The target is a YopX family protein from Campylobacter, or possibly one domain of it. Its binding site combines strands, which carry valine, isoleucine and acidic side chains, with loops that supply amide groups, a tyrosine and a proline.

Target sequence: MREIKFRAWLESLQVMVFVHKIEFLDGRNYKIFFKNLQNGEYIDCALAPSSLISRSSAKGDRFVLMQYTGEVDQNGIEICEGDVVISYDTDALPGDEGIIVFQEGALGFLSDEKEFFPFTDTPAGSMDIVGNIHKNPGFLLEKKNERN

Starting design, a 67-residue minibinder: MKFSPQRREAYEAMLEFLEEHRGDLEESEAEFVAEAKELLEKVESVDFDVSNEFVLKLHRLYKKYRR

Folding the sequences together gives this model.
Amino acid sequence: MREIKFRAWLESLQVMVFVHKIEFLDGRNYKIFFKNLQNGEYIDCALAPSSLISRSSAKGDRFVLMQYTGEVDQNGIEICEGDVVISYDTDALPGDEGIIVFQEGALGFLSDEKEFFPFTDTPAGSMDIVGNIHKNPGFLLEKKNERN
Amino acid sequence: MKFSPQRREAYEAMLEFLEEHRGDLEESEAEFVAEAKELLEKVESVDFDVSNEFVLKLHRLYKKYRR
């Protein structure tokens, strides 16, 4: 069974955090709990898209949850949703830039030309993580500001 | 340092291409290519790390002119 891990991009703080707890509430509401990396304490304060703590009204209170894929890249680095990678599974140097997405019921590589290859078709071991869509937005990447 | 053989080959290929197209580069882009060449020399001579963000920026510059 794939190890279950998540990271989250905190839009207000513009930081990536490790998620240590997800609390599912009634309906479609949930909270994430993350570690304060500066002091090492787990935070009681949670972020939620529409929570009782009134975080639904501001753009900066939202977060993007990203799952660990269960795969590692050519350097043994864990690959998560939203990673920007170079795939060397093609025969052309210098490889192809793309992002790791969950699409069509599978995790995989979405090329800059919008062709999707699940990991069963393009091995993660041929990939090189070079960033993520939140820290490295660009021409290739989906617009993240539409998540408001 | 995580300058894998594949990353190194890609980095060198992109630099060669961009140098061949030097006349098409904007001034800031030509300066970036010169910096990328200097960083490659440092990786060879000392224990030096080129950031993922720098590698990605080089790849995107290459893509801009590859078309």

All structures and changes in binding described here are predictions, and none has been measured.

The binder meets the site mainly through its first and third helices. The first runs past the target's Q74, Y88 and P94 and forms a salt bridge to D128. The third covers the target's V84, I86 and V130 and forms salt bridges to E97 and D112. Each mutant is built on the current lead, initially the starting design, and compared with it.

The first mutant combines A10L, E53S and Y62H. The binder's A10 rests against the target's Y88 and P94, its E53 grazes V130 and N136, and its Y62 lies on P94. With these mutations, the binder is predicted to grip the target far worse. No reliable bound arrangement emerges. Leucine may crowd the space that alanine occupies, and histidine offers proline a smaller ring, but the effects cannot be separated.

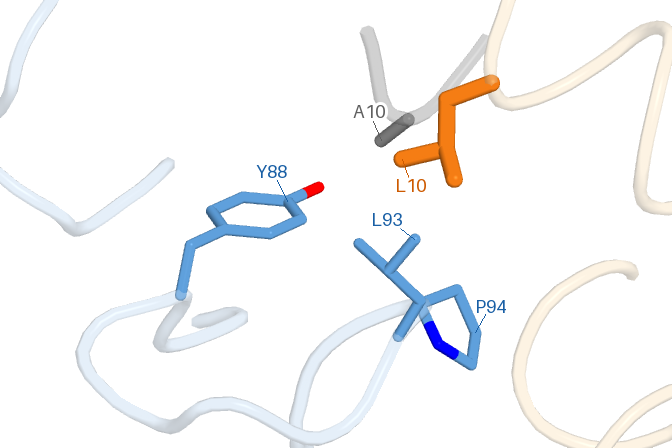
The binder's A10L beside target Y88, L93 and P94, with the old side chain gray, the new one orange and target residues blue. These views use one predicted model apiece and draw its polar contacts as dashes; a bond that most other predictions lack is treated as absent in the text.

The next mutant carries R7N, M14F and E53K. The binder's R7 pairs with the target's D128 and hydrogen-bonds to the backbone of I129, while M14 touches P94 and E53 skims V130 and N136. We would expect binding to be much weaker than the current lead's. The binder's placement becomes uncertain. Asparagine has neither the charge nor the reach of arginine, so a lost salt bridge is a plausible cause, although either companion mutation could contribute.

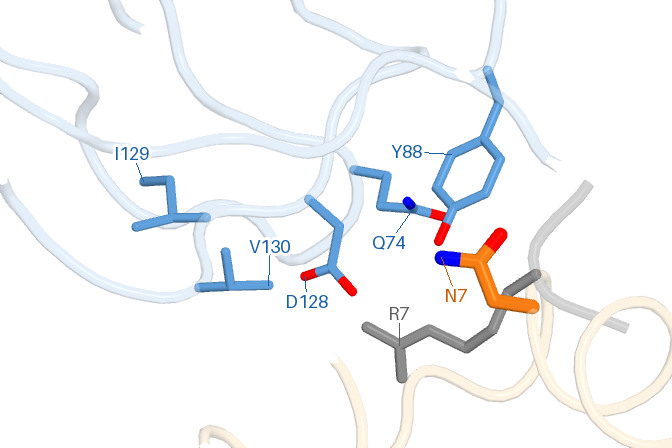
R7N on the binder, near target Q74, Y88, D128, I129 and V130.

M14K alone replaces the binder methionine that lies against the target's P94. Modelled binding rises, and this mutant becomes the current lead. Lysine still rests on P94. Elsewhere the binder's V55 gains contact with the target's V130, and its H59 leaves P94. Lysine may suit an interface edge because its hydrocarbon stem can cover the proline while its charged tip stays in water.

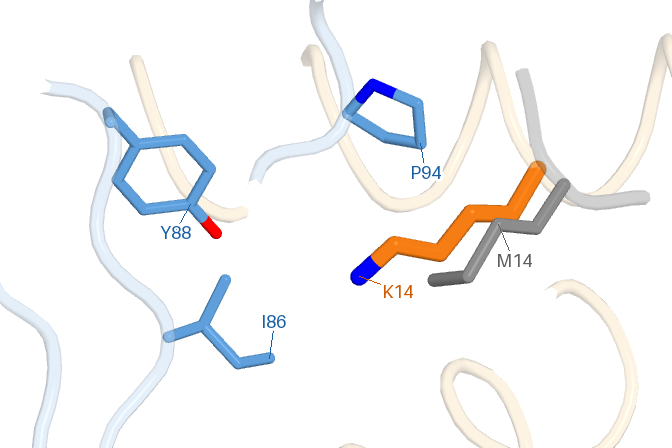
M14K on the binder, with target I86, Y88 and P94.

A10M lengthens the binder side chain that sits against the target's Y88 and P94. It counts as a heavy loss for predicted binding, and no dependable complex results. Because the mutation stands alone, the loss can be assigned to position 10. The likely reason is steric: the helix approaches these two rings so closely that even a flexible methionine finds too little room.

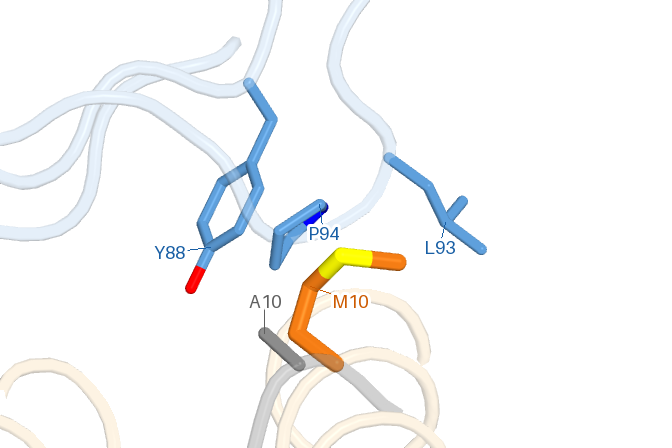
The binder's A10M beside target Y88, L93 and P94.

Another mutant joins Q6Y, K57R and L61Q. In the current lead, Q6 touches the target's Y88, K57 lies against F139 and L141, and L61 also meets L141. Computed binding comes out far weaker than for the current lead, with no convincing position for the binder. Tyrosine adds bulk beside Y88 and glutamine makes a nonpolar contact polar, and either might be disruptive.

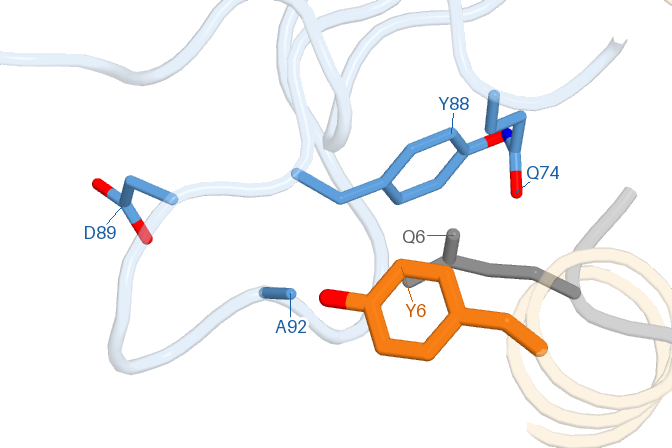
Q6Y on the binder, near target Q74, Y88, D89 and A92.

K57R by itself changes the binder lysine that touches the target's F139 and L141. The predicted grip neither tightens nor loosens, and the current lead is retained. Arginine makes no lasting contact with the target, which suggests that this peripheral packing is worth little. Suspicion for the preceding loss therefore shifts to Q6Y, L61Q or the combination.

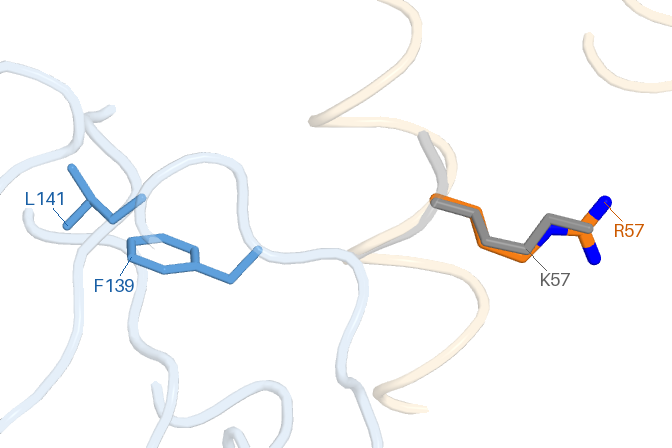
The binder's K57R beside target F139 and L141.

R60L replaces the binder arginine that lies along the target's E97 and forms a salt bridge with it. The binder is predicted to hold the target far less well, and its bound position can no longer be trusted. Leucine cannot pair with a carboxylate and may shield it from water without compensation. This position appears to need a long, positively charged side chain.

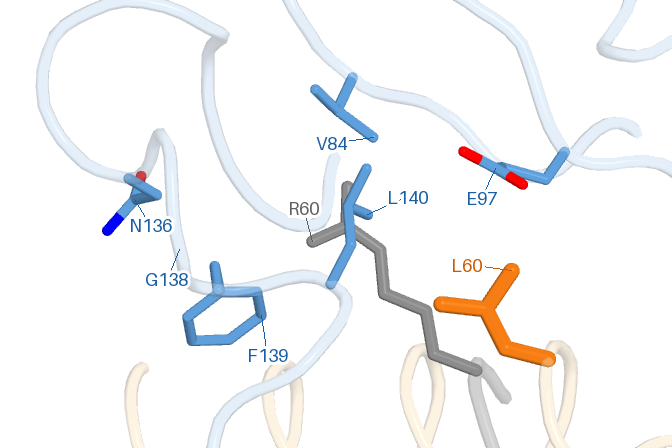
R60L on the binder, among target V84, E97, N136, G138, F139 and L140.

N52M alters a binder asparagine that contacts the target's V130. For this mutant, expected binding falls well below the current lead's. Methionine touches both I129 and V130, while the binder's K57 loses L141. The added packing does not explain the loss. One possibility is that the exposed edge of this strand prefers a small polar partner, since N52 hydrogen-bonds to the I129 backbone in the starting design.

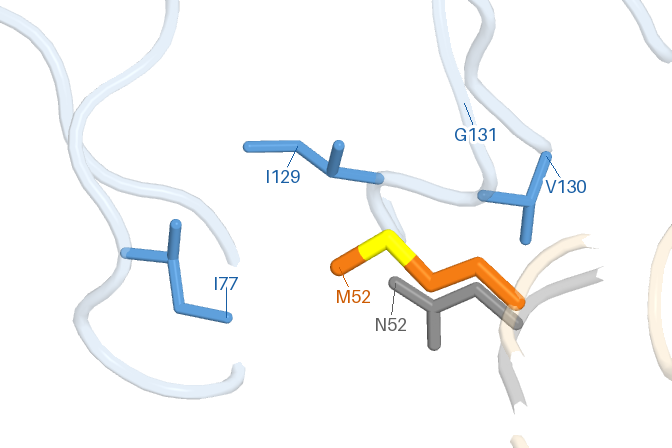
The binder's N52M near target I77, I129, V130 and G131.

A13I enlarges a first-helix alanine that has no persistent contact with the target. Binding rises in the prediction, and the mutant becomes the current lead, carrying M14K with it. Isoleucine reaches the target's L93 and P94, and the binder's K57 again lets go of L141. The branched side chain probably fills vacant space over a nonpolar loop. Position 13 thus seems to have room that position 10, one helical turn away, lacks.

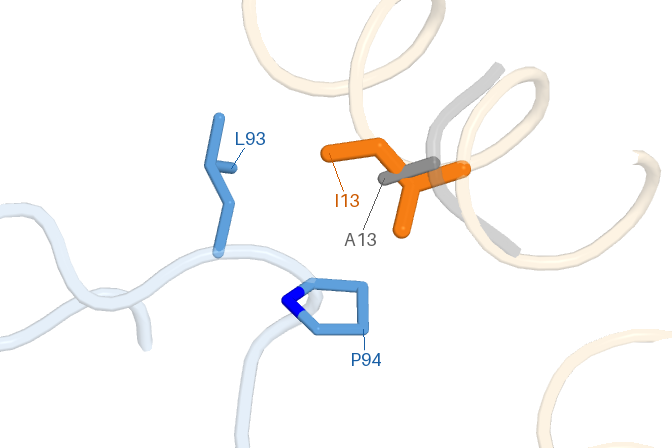
A13I on the binder, facing target L93 and P94.

The following mutant combines I13A, K14M and F48E. The binder's I13 covers the target's L93 and P94, K14 touches P94, and F48 makes no regular contact. The combination is a large setback for predicted binding. Alanine retains only L93, and neither M14 nor E48 engages the target. The binder also loses packing of S4 on Q74 and of L56 on V84, along with a salt bridge from K63 to E97. Reversing both earlier gains probably explains much of this, though F48E could also disturb the binder's own fold.

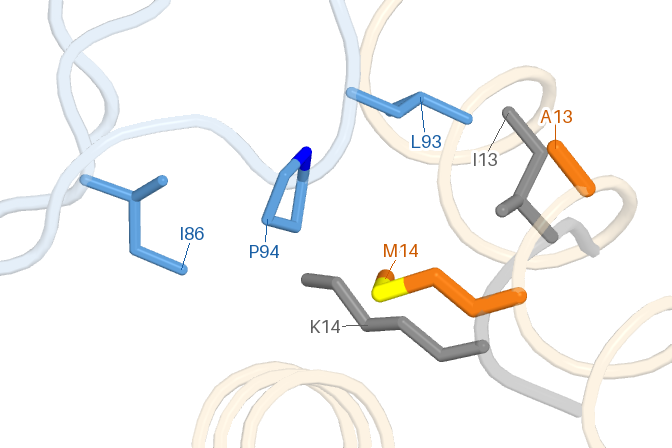
The binder's I13A and K14M, with target I86, L93 and P94.

A10I, I13S and Y62W together change three binder residues around the target's P94, of which A10 also touches Y88 and I13 also touches L93. Modelled binding comes out weaker than for the current lead. I10 and W62 keep their predecessors' partners, but S13 loses touch and the binder shifts. Its S4 and Q6 give up hydrogen bonds to the target's Q74, while R7 gains one, and M1 and K2 form hydrogen bonds to N75 and the I129 backbone respectively. The shift may be the price of accommodating larger side chains, and serine cannot replace isoleucine's nonpolar surface.

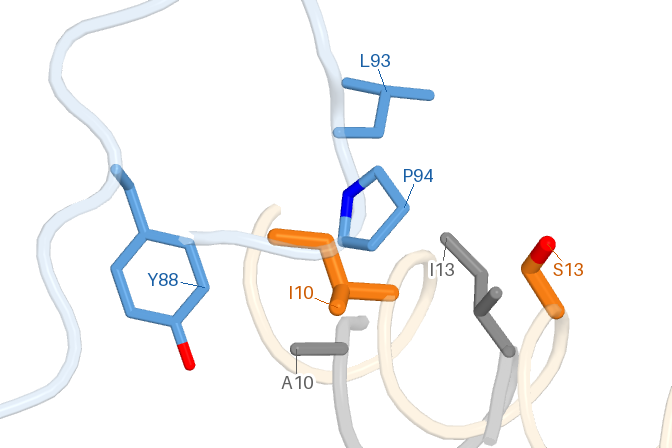
A10I and I13S on the binder, beside target Y88, L93 and P94.

S4L replaces a serine in the binder's opening loop that both touches and hydrogen-bonds to the target's Q74. The predicted grip loosens. Leucine lies against Q74 and N75, but the hydrogen bond is gone, as is the one from the binder's R7 to the I129 backbone. New contacts from the binder's H59 to E97 and from R60 to the backbone of P137 do not make up the difference. A hydroxyl probably suits this amide-rich loop better than a hydrocarbon does.

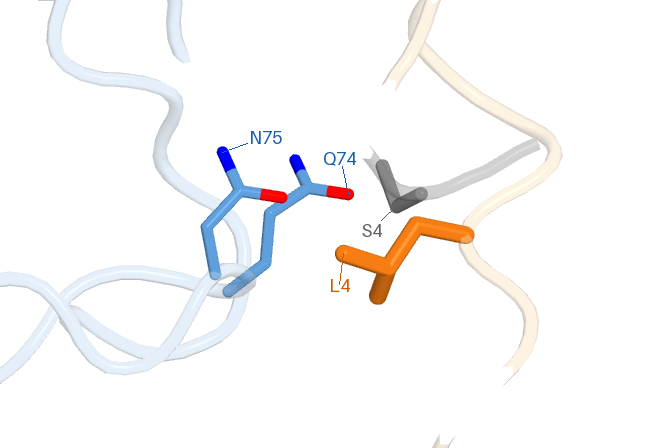
The binder's S4L next to target Q74 and N75.

Q6E puts a negative charge on a binder residue that hydrogen-bonds to the target's Q74 and rests on Y88. The mutant is predicted to grip about as well as the current lead, which stays in place. Glutamate keeps the Y88 contact and loses the hydrogen bond. Since the two side chains have nearly the same shape, fit against the ring may matter more here than the bond.

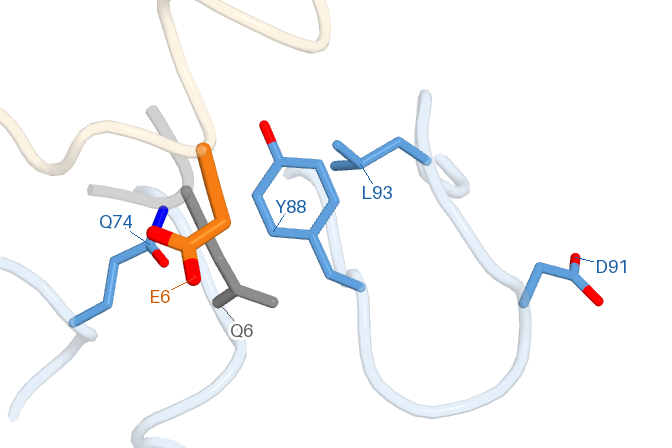
Q6E on the binder, near target Q74, Y88, D91 and L93.

A10Q, I13M and H59L are then introduced together. The binder's A10 contacts the target's Y88 and P94, I13 contacts L93 and P94, and H59 lies on I86. We would expect far weaker binding than the current lead's, and no well-defined complex is found. Glutamine at position 10 fits the earlier pattern of crowding, but the other mutations are not tested separately and may share responsibility.

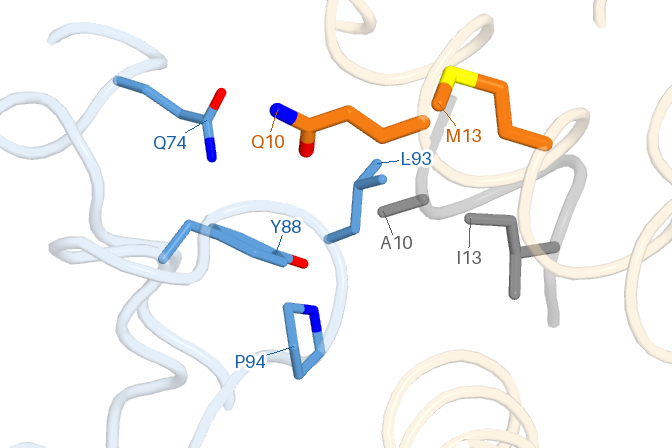
The binder's A10Q and I13M, with target Q74, Y88, L93 and P94.

Y62M exchanges the binder tyrosine that lies on the target's P94 for a flexible chain. Computed binding drops sharply, and the binder has no reliable placement. Proline often packs well against an aromatic face, which methionine lacks. Tryptophan keeps this contact and histidine yields no dependable complex, consistent with a need for a broad ring, although both appear only in mixed mutants with weaker predicted binding.

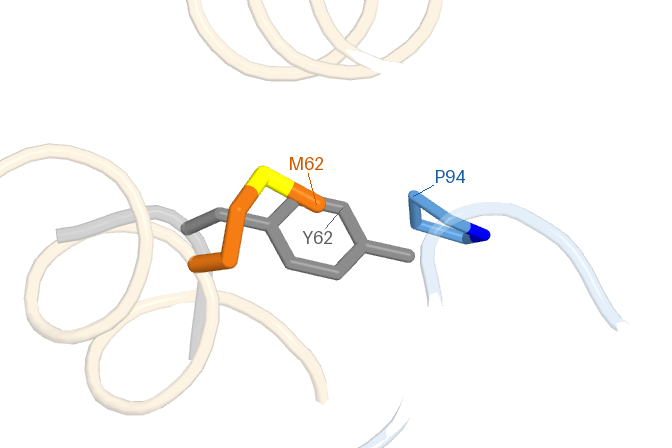
Y62M beside target P94, with the mutant laid onto the earlier design's pose.

A further mutant carries F3W, Q6E and H21N. The binder's F3 and H21 have no sustained target contact, while Q6 hydrogen-bonds to Q74 and touches Y88. This is a gain for predicted binding, and the mutant becomes the current lead. E6 keeps only the Y88 contact, and W3 and N21 remain off the target, so the contacts do not explain the improvement. As Q6E alone is neutral, F3W, H21N or the combination may act through the binder's own conformation.

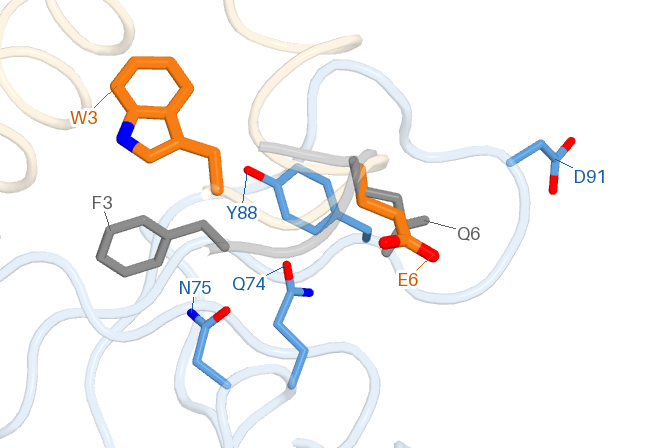
The binder's Q6E and F3W, near target Q74, N75, Y88 and D91.

This mutant is the best design overall. It carries F3W, Q6E, A13I, M14K and H21N, has a confidently modelled interface, and is predicted to bind far better than the starting design.

Final design: MKWSPERREAYEIKLEFLEENRGDLEESEAEFVAEAKELLEKVESVDFDVSNEFVLKLHRLYKKYRR

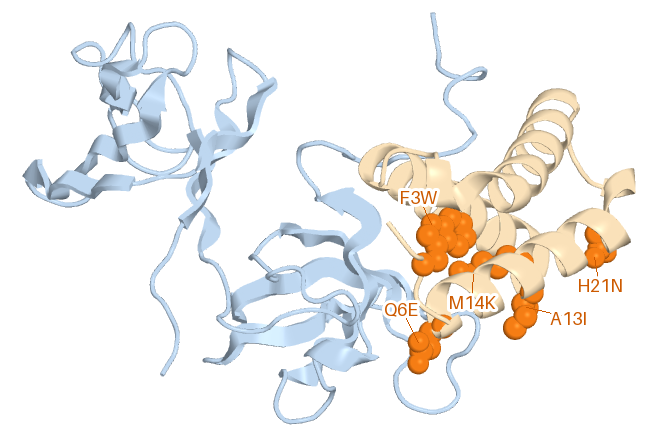
The whole final complex, with the target pale blue, the binder pale orange and side chains that differ from the start as orange spheres.

The predictions favor a binder that closely surrounds the target's P94. That means a small alanine at position 10, a branched nonpolar residue at 13 that also reaches L93, and tyrosine at 62. Lysine is preferred to methionine at 14, and in the final model it also hydrogen-bonds to the P94 backbone. Glutamine or glutamate serves at 6, against the target's Y88.

On the strands, the favored design covers the target's V84, I86 and V130 with V55, L56 and H59, and meets D128, E97 and D112 with the positive charges of R7, R60 and K63. Among these binder residues, only R60 is tested alone. Small polar residues are favored at 4, beside the target's Q74, and at 52, beside V130. The changes to avoid are bulk at 10, loss of the ring at 62, and nonpolar replacements at 4, 52 or 60, even where they add contacts.